# Changing an antibody Fv against a SAM-dependent methyltransferase from a Bacillota bacterium

Target sequence: MAPIGYVENSFLHPDEIPGRYKDSLSRIILRPDLEEGLYRLEEEERIIVIGYLHQARGYTLKEERRGRGNEVYGVFACRSPRRPNPVSLSVAELVRVEGSVLTVRGLDLINGTPVLDIKTVMPRENP

Starting Fv, numbered sequentially along each chain: VH: QVQLVQSGAEVKKPGASVKVSCKASGYTFIFSEMNWVRQAPGQGLEWMGLIEPYYGYTNYAQKLQGRVTMTTDTSTSTAYMELRSLRSDDTAVYYCARRAVDGTFDYWGQGTLVTVSS VL: DIQMTQSPSSLSASVGDRVTITCKASQNIKGFLGWYQQKPGKAPKRLIYSASTLDSGVPSRFSGSGSGTEFTLTISNLQPEDFATYYCQQDSAYPLTFGQGTKLEIK

Backbone model:
Amino acid sequence: MAPIGYVENSFLHPDEIPGRYKDSLSRIILRPDLEEGLYRLEEEERIIVIGYLHQARGYTLKEERRGRGNEVYGVFACRSPRRPNPVSLSVAELVRVEGSVLTVRGLDLINGTPVLDIKTVMPRENP
Amino acid sequence: QVQLVQSGAEVKKPGASVKVSCKASGYTFIFSEMNWVRQAPGQGLEWMGLIEPYYGYTNYAQKLQGRVTMTTDTSTSTAYMELRSLRSDDTAVYYCARRAVDGTFDYWGQGTLVTVSS
Amino acid sequence: DIQMTQSPSSLSASVGDRVTITCKASQNIKGFLGWYQQKPGKAPKRLIYSASTLDSGVPSRFSGSGSGTEFTLTISNLQPEDFATYYCQQDSAYPLTFGQGTKLEIK
């Protein structure tokens, strides 16, 4: 699976994602040849960023979930990063589109995270 | 600590070329745009262009298009700006500057004086 | 190209004063504006980004405001170390452009 870009921000490790990441800016640097694919994306208030959690190591099929009385959940019944394919789904505010570069707010991905895809939050109807 | 260290001052004749280097440290070089800004003596700041090191994308100010080339060497975390066919009005201090995610320049090199004189 | 016009081009003030520098953009740049301080012989130093957010380590006597086409940098309780030239810069569209600068002289 070939990435379409990467994340640039100040978060170097997953444990550096602050409890207030929702106010932090990030850039998503896309391959320049994909710029035309961003046509009219600036009309969206929020976007979905599909990333690959490149620093995740290994996986667990069942995990105890903090904050739920130590209940155990299957990895597909939660959004644990320790999954067979560590694909993330993040919703972030779209601040601007600048050529093939997106500036977003509230992205919970670290610096250098490969980006696999961008989607709108609500599907557009076909013209 | 982010640091941008530029090559030393240069004196050139009209028609020559100059290549200024900017060595970066303290951050992941390939994930940030490097921009170049110049300042003629007693004048304001003029954006020259940028290079994005991961994909090698460049964007140059129109007035310099055809005379400027920006490159990087990722193995040494160094950005280069080459300006060709120098004229006396290219005399300036040349700065490299890292572009922050907010779009402004958060770190600047110390500047490189390039003097073009007959 | 987006033209950035600063006023005044120069300004004299005393220690303790409050000064205001304005920057006008030739088109709507939302909040995509930075402010820099430059002292003689030195590289510019970022003061403010995103129109109003203070950079780390910048004294709280500096503040920025505005959106759209009109922006201000305010320096309260002016100090001797604030003697410098100040530049605004839009980061909304290429080419990135700077105001022509405002030289602040301390009486």

Every structure and outcome here reflects a computed prediction, not a laboratory measurement.

## Candidate 1: heavy-chain glutamate 52 to leucine, tyrosine 54 to isoleucine and alanine 100 to glycine

In CDR-H2, Glu52 hydrogen-bonded to target Tyr6 and touched target Ile29, while Tyr54 rested on Tyr6. Ala100, in CDR-H3, only grazed target Arg27.

This candidate came out ahead of the starting design in the prediction and became the reference. Leu52 gave up the hydrogen bond but kept Ile29, and the other replacements matched their predecessors' contacts. Heavy-chain Thr28 gained a hydrogen bond to target Asn111, while light-chain Tyr94 lost one to target Glu98. Leucine may suit nonpolar Ile29 better than a charge does, though no change was tested alone.

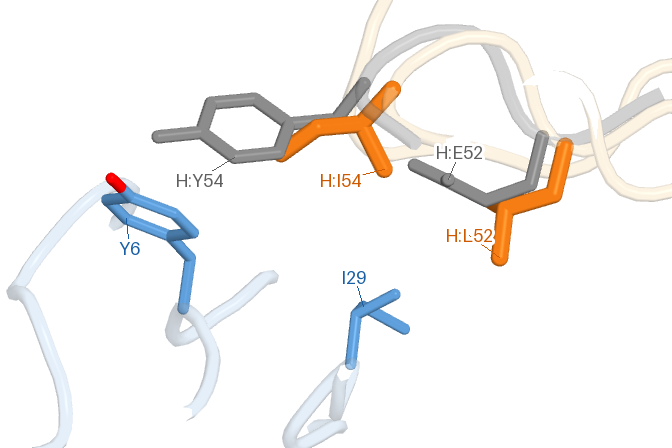
Heavy-chain glutamate 52 to leucine and tyrosine 54 to isoleucine near target Tyr6 and Ile29, with old side chains gray, new ones orange and target residues blue. Each close-up shows one of several predicted models, with close polar atoms joined by dashes; the text counts only contacts that most of the models share.

## Candidate 2: heavy-chain leucine 52 to phenylalanine; light-chain phenylalanine 32 to methionine

Leu52 touched target Ile29, and Phe32, in CDR-L1, lay against target Val95 and Arg96.

The pair was predicted to be harmless but no help, so the reference stayed. Phe52 additionally reached target Val101, while Met32 kept only Arg96. Either both positions tolerated other hydrophobic side chains, or a gain offset a loss.

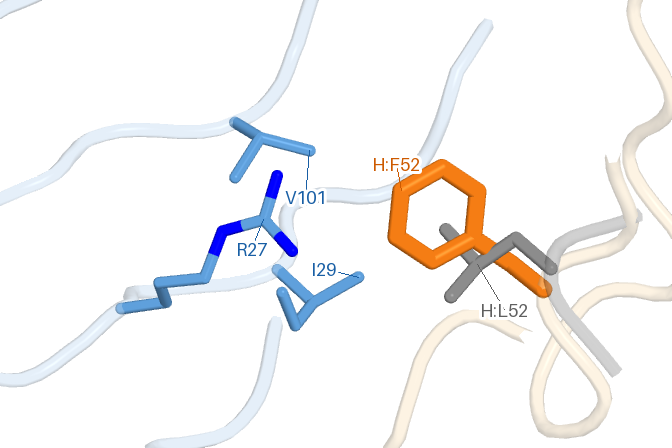
Heavy-chain leucine 52 to phenylalanine near target Arg27, Ile29 and Val101.

## Candidate 3: heavy-chain leucine 52 to isoleucine, isoleucine 54 to phenylalanine and arginine 99 to glutamate

Leu52 and Ile54 contacted target Ile29 and Tyr6, respectively. Arg99, in CDR-H3, formed a salt bridge with target Glu98, despite lying near the target's positive Arg27 and Arg96.

These changes were predicted to impair binding severely and were dropped. No reliable binding arrangement emerged. The charge reversal was the likeliest cause, since it would replace attraction to Glu98 with repulsion.

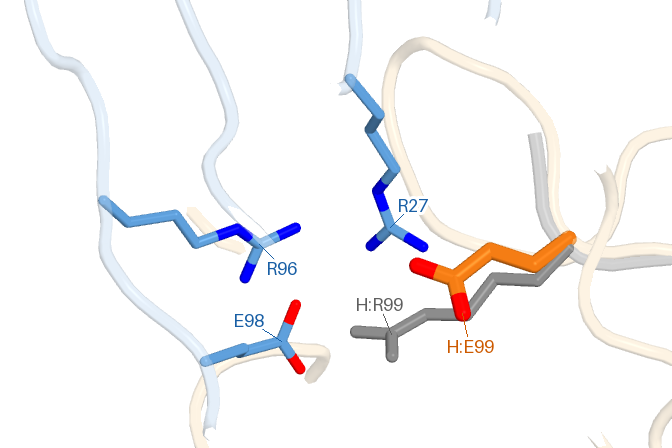
Heavy-chain arginine 99 to glutamate, overlaid on the reference pose near target Arg27, Arg96 and Glu98.

## Candidate 4: heavy-chain tyrosine 55 to isoleucine and valine 101 to isoleucine

Tyr55, in CDR-H2, lay along target Ile29 through Pro32 and hydrogen-bonded to the Ile29 backbone. Val101, in CDR-H3, nestled against the target's strand residues Glu8, Leu25, Ser26 and Arg27.

The candidate fell far behind in the prediction, with no dependable placement on the target, and was discarded. Isoleucine lacks tyrosine's flat ring and hydroxyl, which may explain the loss, although a poor fit at 101 was also possible.

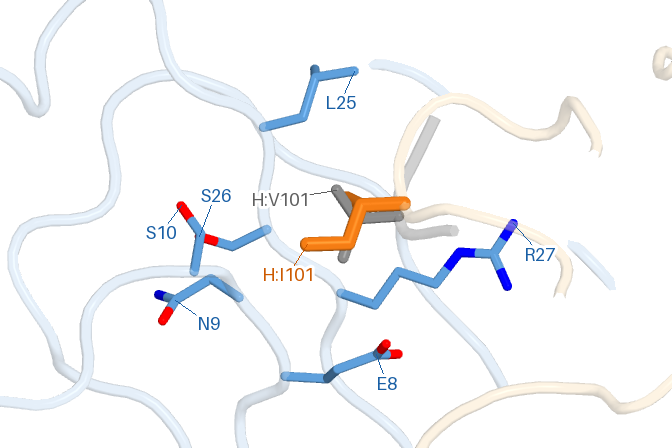
Heavy-chain valine 101 to isoleucine near target Glu8 through Ser10 and Leu25 through Arg27.

## Candidate 5: heavy-chain tyrosine 57 to histidine; light-chain aspartate 91 to proline

Tyr57, in CDR-H2, touched the target's helical Pro32. Asp91, in CDR-L3, held target Arg96 through a salt bridge and a backbone hydrogen bond.

This version was expected to be a weaker binder and was not kept. His57 still met Pro32, but Pro91 merely brushed Arg96 and Glu98. Light-chain Phe32 also lost Arg96, and heavy-chain Thr28 lost its bond to target Asn111. Uncharged, rigid proline probably loosened the hold on Arg96.

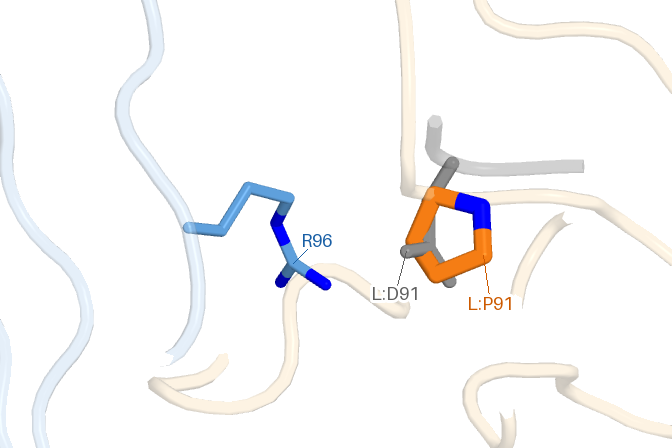
Light-chain aspartate 91 to proline beside target Arg96.

## Candidate 6: heavy-chain glycine 100 to aspartate and valine 101 to alanine; light-chain phenylalanine 32 to tyrosine

Gly100 scarcely reached target Arg27, Val101 sat against target Glu8 and Leu25 through Arg27, and Phe32 covered target Val95 and Arg96.

Predicted binding was much worse, and the reference stood. The complex could not be modelled with confidence. Alanine may have underfilled the space at 101, or aspartate may have disturbed the loop.

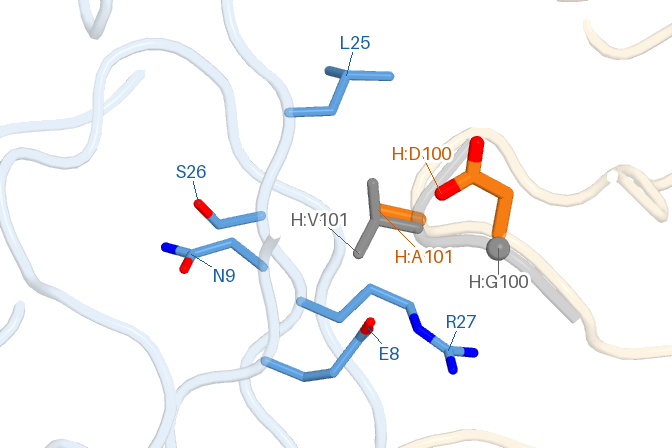
Heavy-chain valine 101 to alanine and glycine 100 to aspartate near target Glu8, Asn9 and Leu25 through Arg27.

## Candidate 7: heavy-chain tyrosine 55 to leucine and valine 101 to threonine

Tyr55 spanned target Ile29 through Pro32, and Val101 contacted target Glu8 and Leu25 through Arg27.

The combination was predicted to be very harmful and was set aside. Again, no trustworthy pose was found. Losing the ring at 55 or adding polarity at 101 could each have been responsible, and candidate 4 had not separated these positions either.

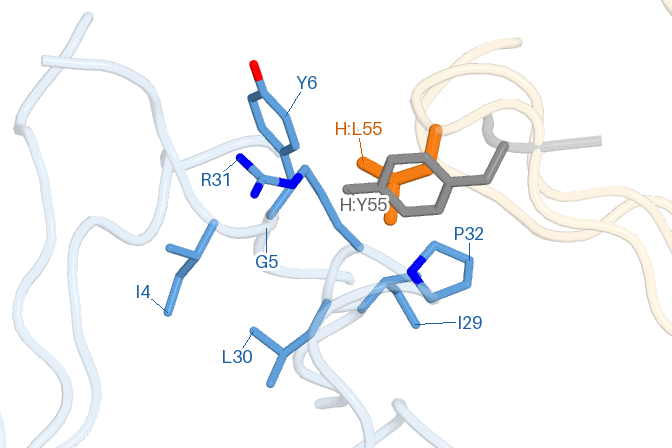
Heavy-chain tyrosine 55 to leucine near target Ile4 through Tyr6 and Ile29 through Pro32.

## Candidate 8: heavy-chain isoleucine 54 to phenylalanine and tyrosine 57 to lysine

Ile54 leaned on target Tyr6, and Tyr57 on target Pro32.

Together, the changes were predicted to improve binding, making this the new reference. Both replacements kept their partners. Heavy-chain Phe31 gained a backbone hydrogen bond to Tyr6 and heavy-chain Tyr55 reached Tyr6 too, although Phe31 left target Glu8 and heavy-chain Thr28 lost its bond to target Asn111. A ring at 54 may have seated the loops better around Tyr6, but lysine could also have contributed. Phe54's presence here strengthened the case against Glu99 in candidate 3.

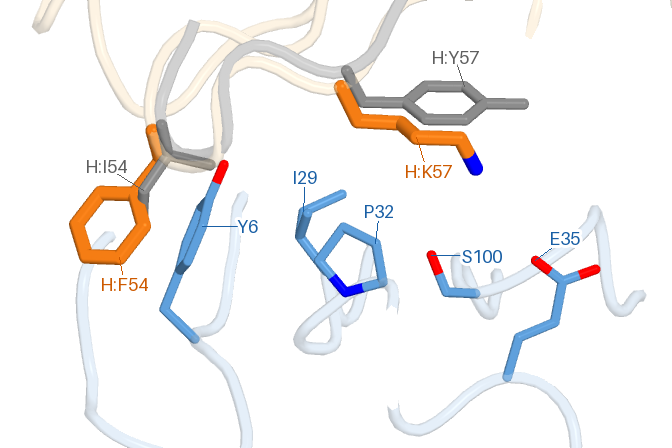
Heavy-chain isoleucine 54 to phenylalanine and tyrosine 57 to lysine near target Tyr6, Ile29, Pro32 and Glu35.

## Candidate 9: heavy-chain phenylalanine 31 to tyrosine, glutamate 33 to glycine and tyrosine 55 to tryptophan

In CDR-H1, Phe31 touched target Tyr6, Asn111 and Gly112, and Glu33 formed a salt bridge with target Arg27. Tyr55 contacted Tyr6 and target Ile29 through Pro32.

The candidate came out behind in the prediction and was not carried forward. Tyr31 preserved its contacts, and Trp55 hydrogen-bonded to the backbone of target Ile29 and Leu30. Gly33, however, made no lasting contact, and heavy-chain Leu52 lost Ile29. The missing salt bridge was a plausible cause, though tryptophan's bulk may also have mattered.

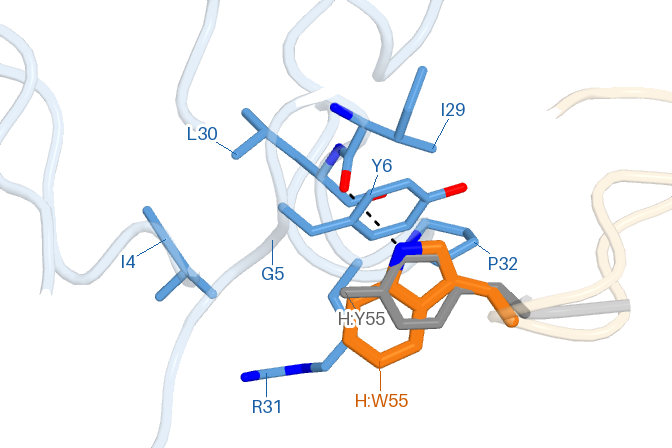
Heavy-chain tyrosine 55 to tryptophan near target Ile4 through Tyr6 and Ile29 through Pro32.

## Candidate 10: heavy-chain arginine 99 to aspartate; light-chain phenylalanine 32 to tyrosine

Arg99 paired with target Glu98 and touched target Arg27, while Phe32 rested on target Val95 and Arg96.

A far weaker binder was expected, so neither change was retained. The Fv found no convincing position on the target. With candidate 3, this suggested that an acid at 99 was incompatible with Glu98, despite the target arginines nearby.

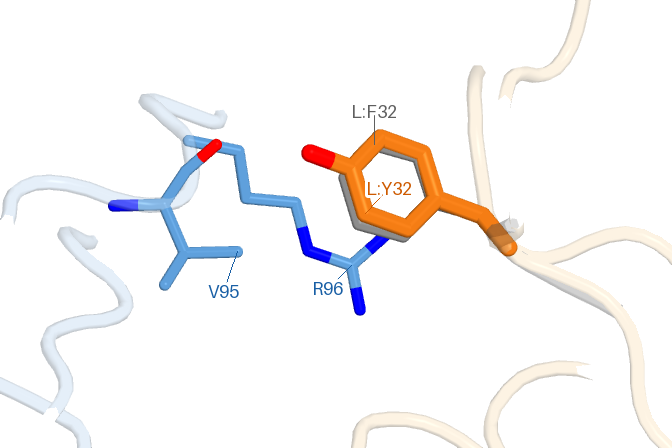
Light-chain phenylalanine 32 to tyrosine, overlaid on the reference pose near target Val95 and Arg96.

## Candidate 11: heavy-chain phenylalanine 31 to leucine, leucine 52 to arginine and lysine 57 to tyrosine

Phe31 engaged target Tyr6, Asn111 and Gly112. Leu52 met target Ile29, and Lys57 met target Pro32.

The candidate came out about level in the prediction, leaving the reference in place. Leu31 lost Tyr6, Arg52 traded Ile29 for target Val101 while approaching the like-charged target Arg27, and Tyr57 kept Pro32. The contacts did not explain why these apparent drawbacks cost so little.

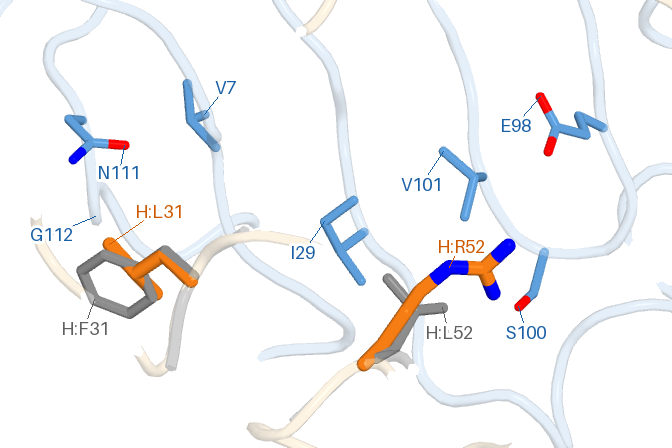
Heavy-chain phenylalanine 31 to leucine and leucine 52 to arginine near target Ile29, Val101, Asn111 and Gly112.

## Candidate 12: heavy-chain phenylalanine 54 to tyrosine; light-chain tyrosine 94 to phenylalanine

Phe54 lay against target Tyr6, while Tyr94, in CDR-L3, hardly touched target Glu98.

This candidate was predicted to bind better and became the reference. Tyr54, the starting residue, kept the Tyr6 contact, and Phe94 settled against Glu98. Heavy-chain Glu33 now lay near the like-charged Glu98. Shedding a hydroxyl that no longer bonded to the target may have let ring 94 fit more closely, but either change could have supplied the gain.

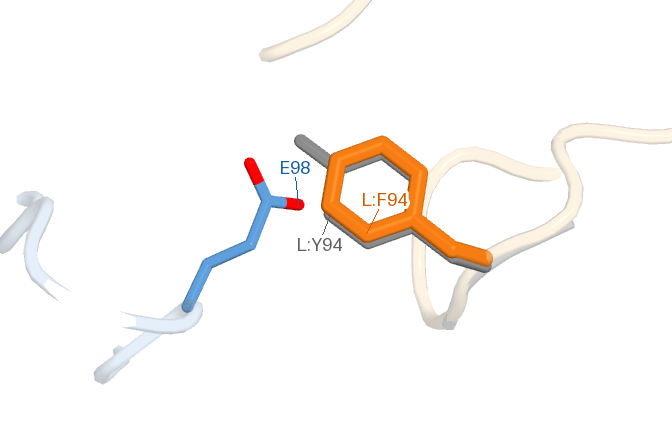
Light-chain tyrosine 94 to phenylalanine beside target Glu98.

## Candidate 13: heavy-chain threonine 28 to lysine and valine 101 to methionine; light-chain phenylalanine 32 to tyrosine

Thr28, in CDR-H1, skimmed target Asn111. Val101 contacted target Glu8 and Leu25 through Arg27, and Phe32 touched target Val95 and Arg96.

Predicted binding was essentially unchanged, and the reference remained. Lys28 stayed marginal, Met101 also reached target Asn9, and Tyr32 hydrogen-bonded to the Val95 backbone. Heavy-chain Arg99 lost its contact with Arg27. Position 101 apparently could hold a longer, flexible side chain, and Tyr32 was unlikely to have caused the earlier losses by itself.

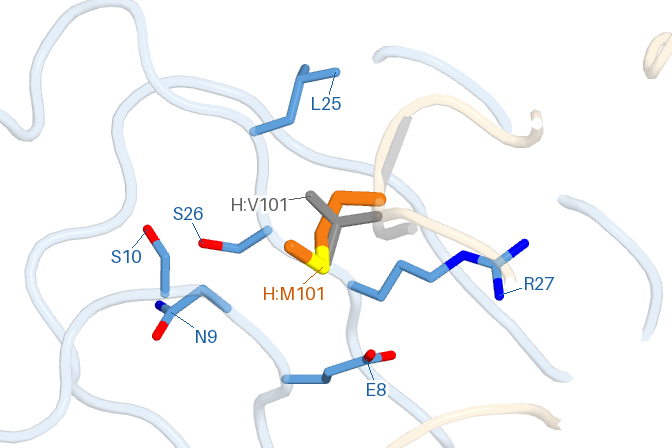
Heavy-chain valine 101 to methionine near target Glu8 through Ser10 and Leu25 through Arg27.

## Candidate 14: heavy-chain phenylalanine 31 to leucine; light-chain aspartate 91 to isoleucine and phenylalanine 94 to lysine

Phe31 contacted target Tyr6, Asn111 and Gly112. Asp91 was salt-bridged to target Arg96, and Phe94 lay against target Glu98.

The changes were predicted to impair binding and were dropped. Leu31 kept only Tyr6, and Lys94 formed a salt bridge with Glu98. Ile91 retained a backbone hydrogen bond to Arg96 but lost the salt bridge. Heavy-chain Asp102 lost its backbone bond to Arg96, while light-chain Ser92 gained one. Since Leu31 had been tolerated in candidate 11, the light-chain changes were likelier causes, especially the loss of Asp91, echoing candidate 5.

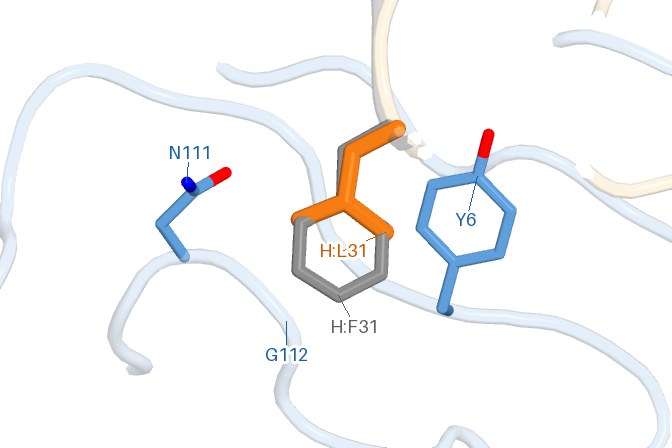
Heavy-chain phenylalanine 31 to leucine near target Tyr6, Asn111 and Gly112.

## What this target wants from a binder

Candidate 12 was the best overall, with a confidently modelled interface and far better predicted binding than the start. It carried heavy-chain Leu52, Lys57 and Gly100 and light-chain Phe94.

Its sequence: VH: QVQLVQSGAEVKKPGASVKVSCKASGYTFIFSEMNWVRQAPGQGLEWMGLILPYYGKTNYAQKLQGRVTMTTDTSTSTAYMELRSLRSDDTAVYYCARRGVDGTFDYWGQGTLVTVSS VL: DIQMTQSPSSLSASVGDRVTITCKASQNIKGFLGWYQQKPGKAPKRLIYSASTLDSGVPSRFSGSGSGTEFTLTISNLQPEDFATYYCQQDSAFPLTFGQGTKLEIK

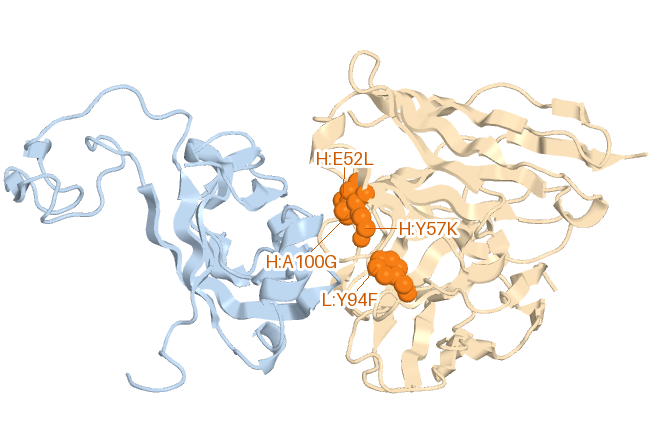
The whole final complex, with the target pale blue, the binder pale orange and side chains that differ from the start as orange spheres.

The predictions favored a charged partner for each of the target's key charges: heavy-chain Arg99 for Glu98, heavy-chain Glu33 for Arg27 and light-chain Asp91 for Arg96. Heavy-chain Ser32 and Asp102, never varied, added hydrogen bonds to target Glu8 and Arg96, respectively.

They also favored rings at heavy-chain 54 and 55, covering target Tyr6 and Ile29 through Pro32, and phenylalanine at light-chain 94 against target Glu98. Heavy-chain 101 suited valine or methionine against the target's strands. Heavy-chain 31, 52 and 57 and light-chain 32 appeared more permissive.

The predictions argued against an acid at heavy-chain 99, removing either acidic partner of the target's arginines, and combining an aliphatic residue at heavy-chain 55 with a change at 101. Because changes always came in groups, each single-position preference remains an inference.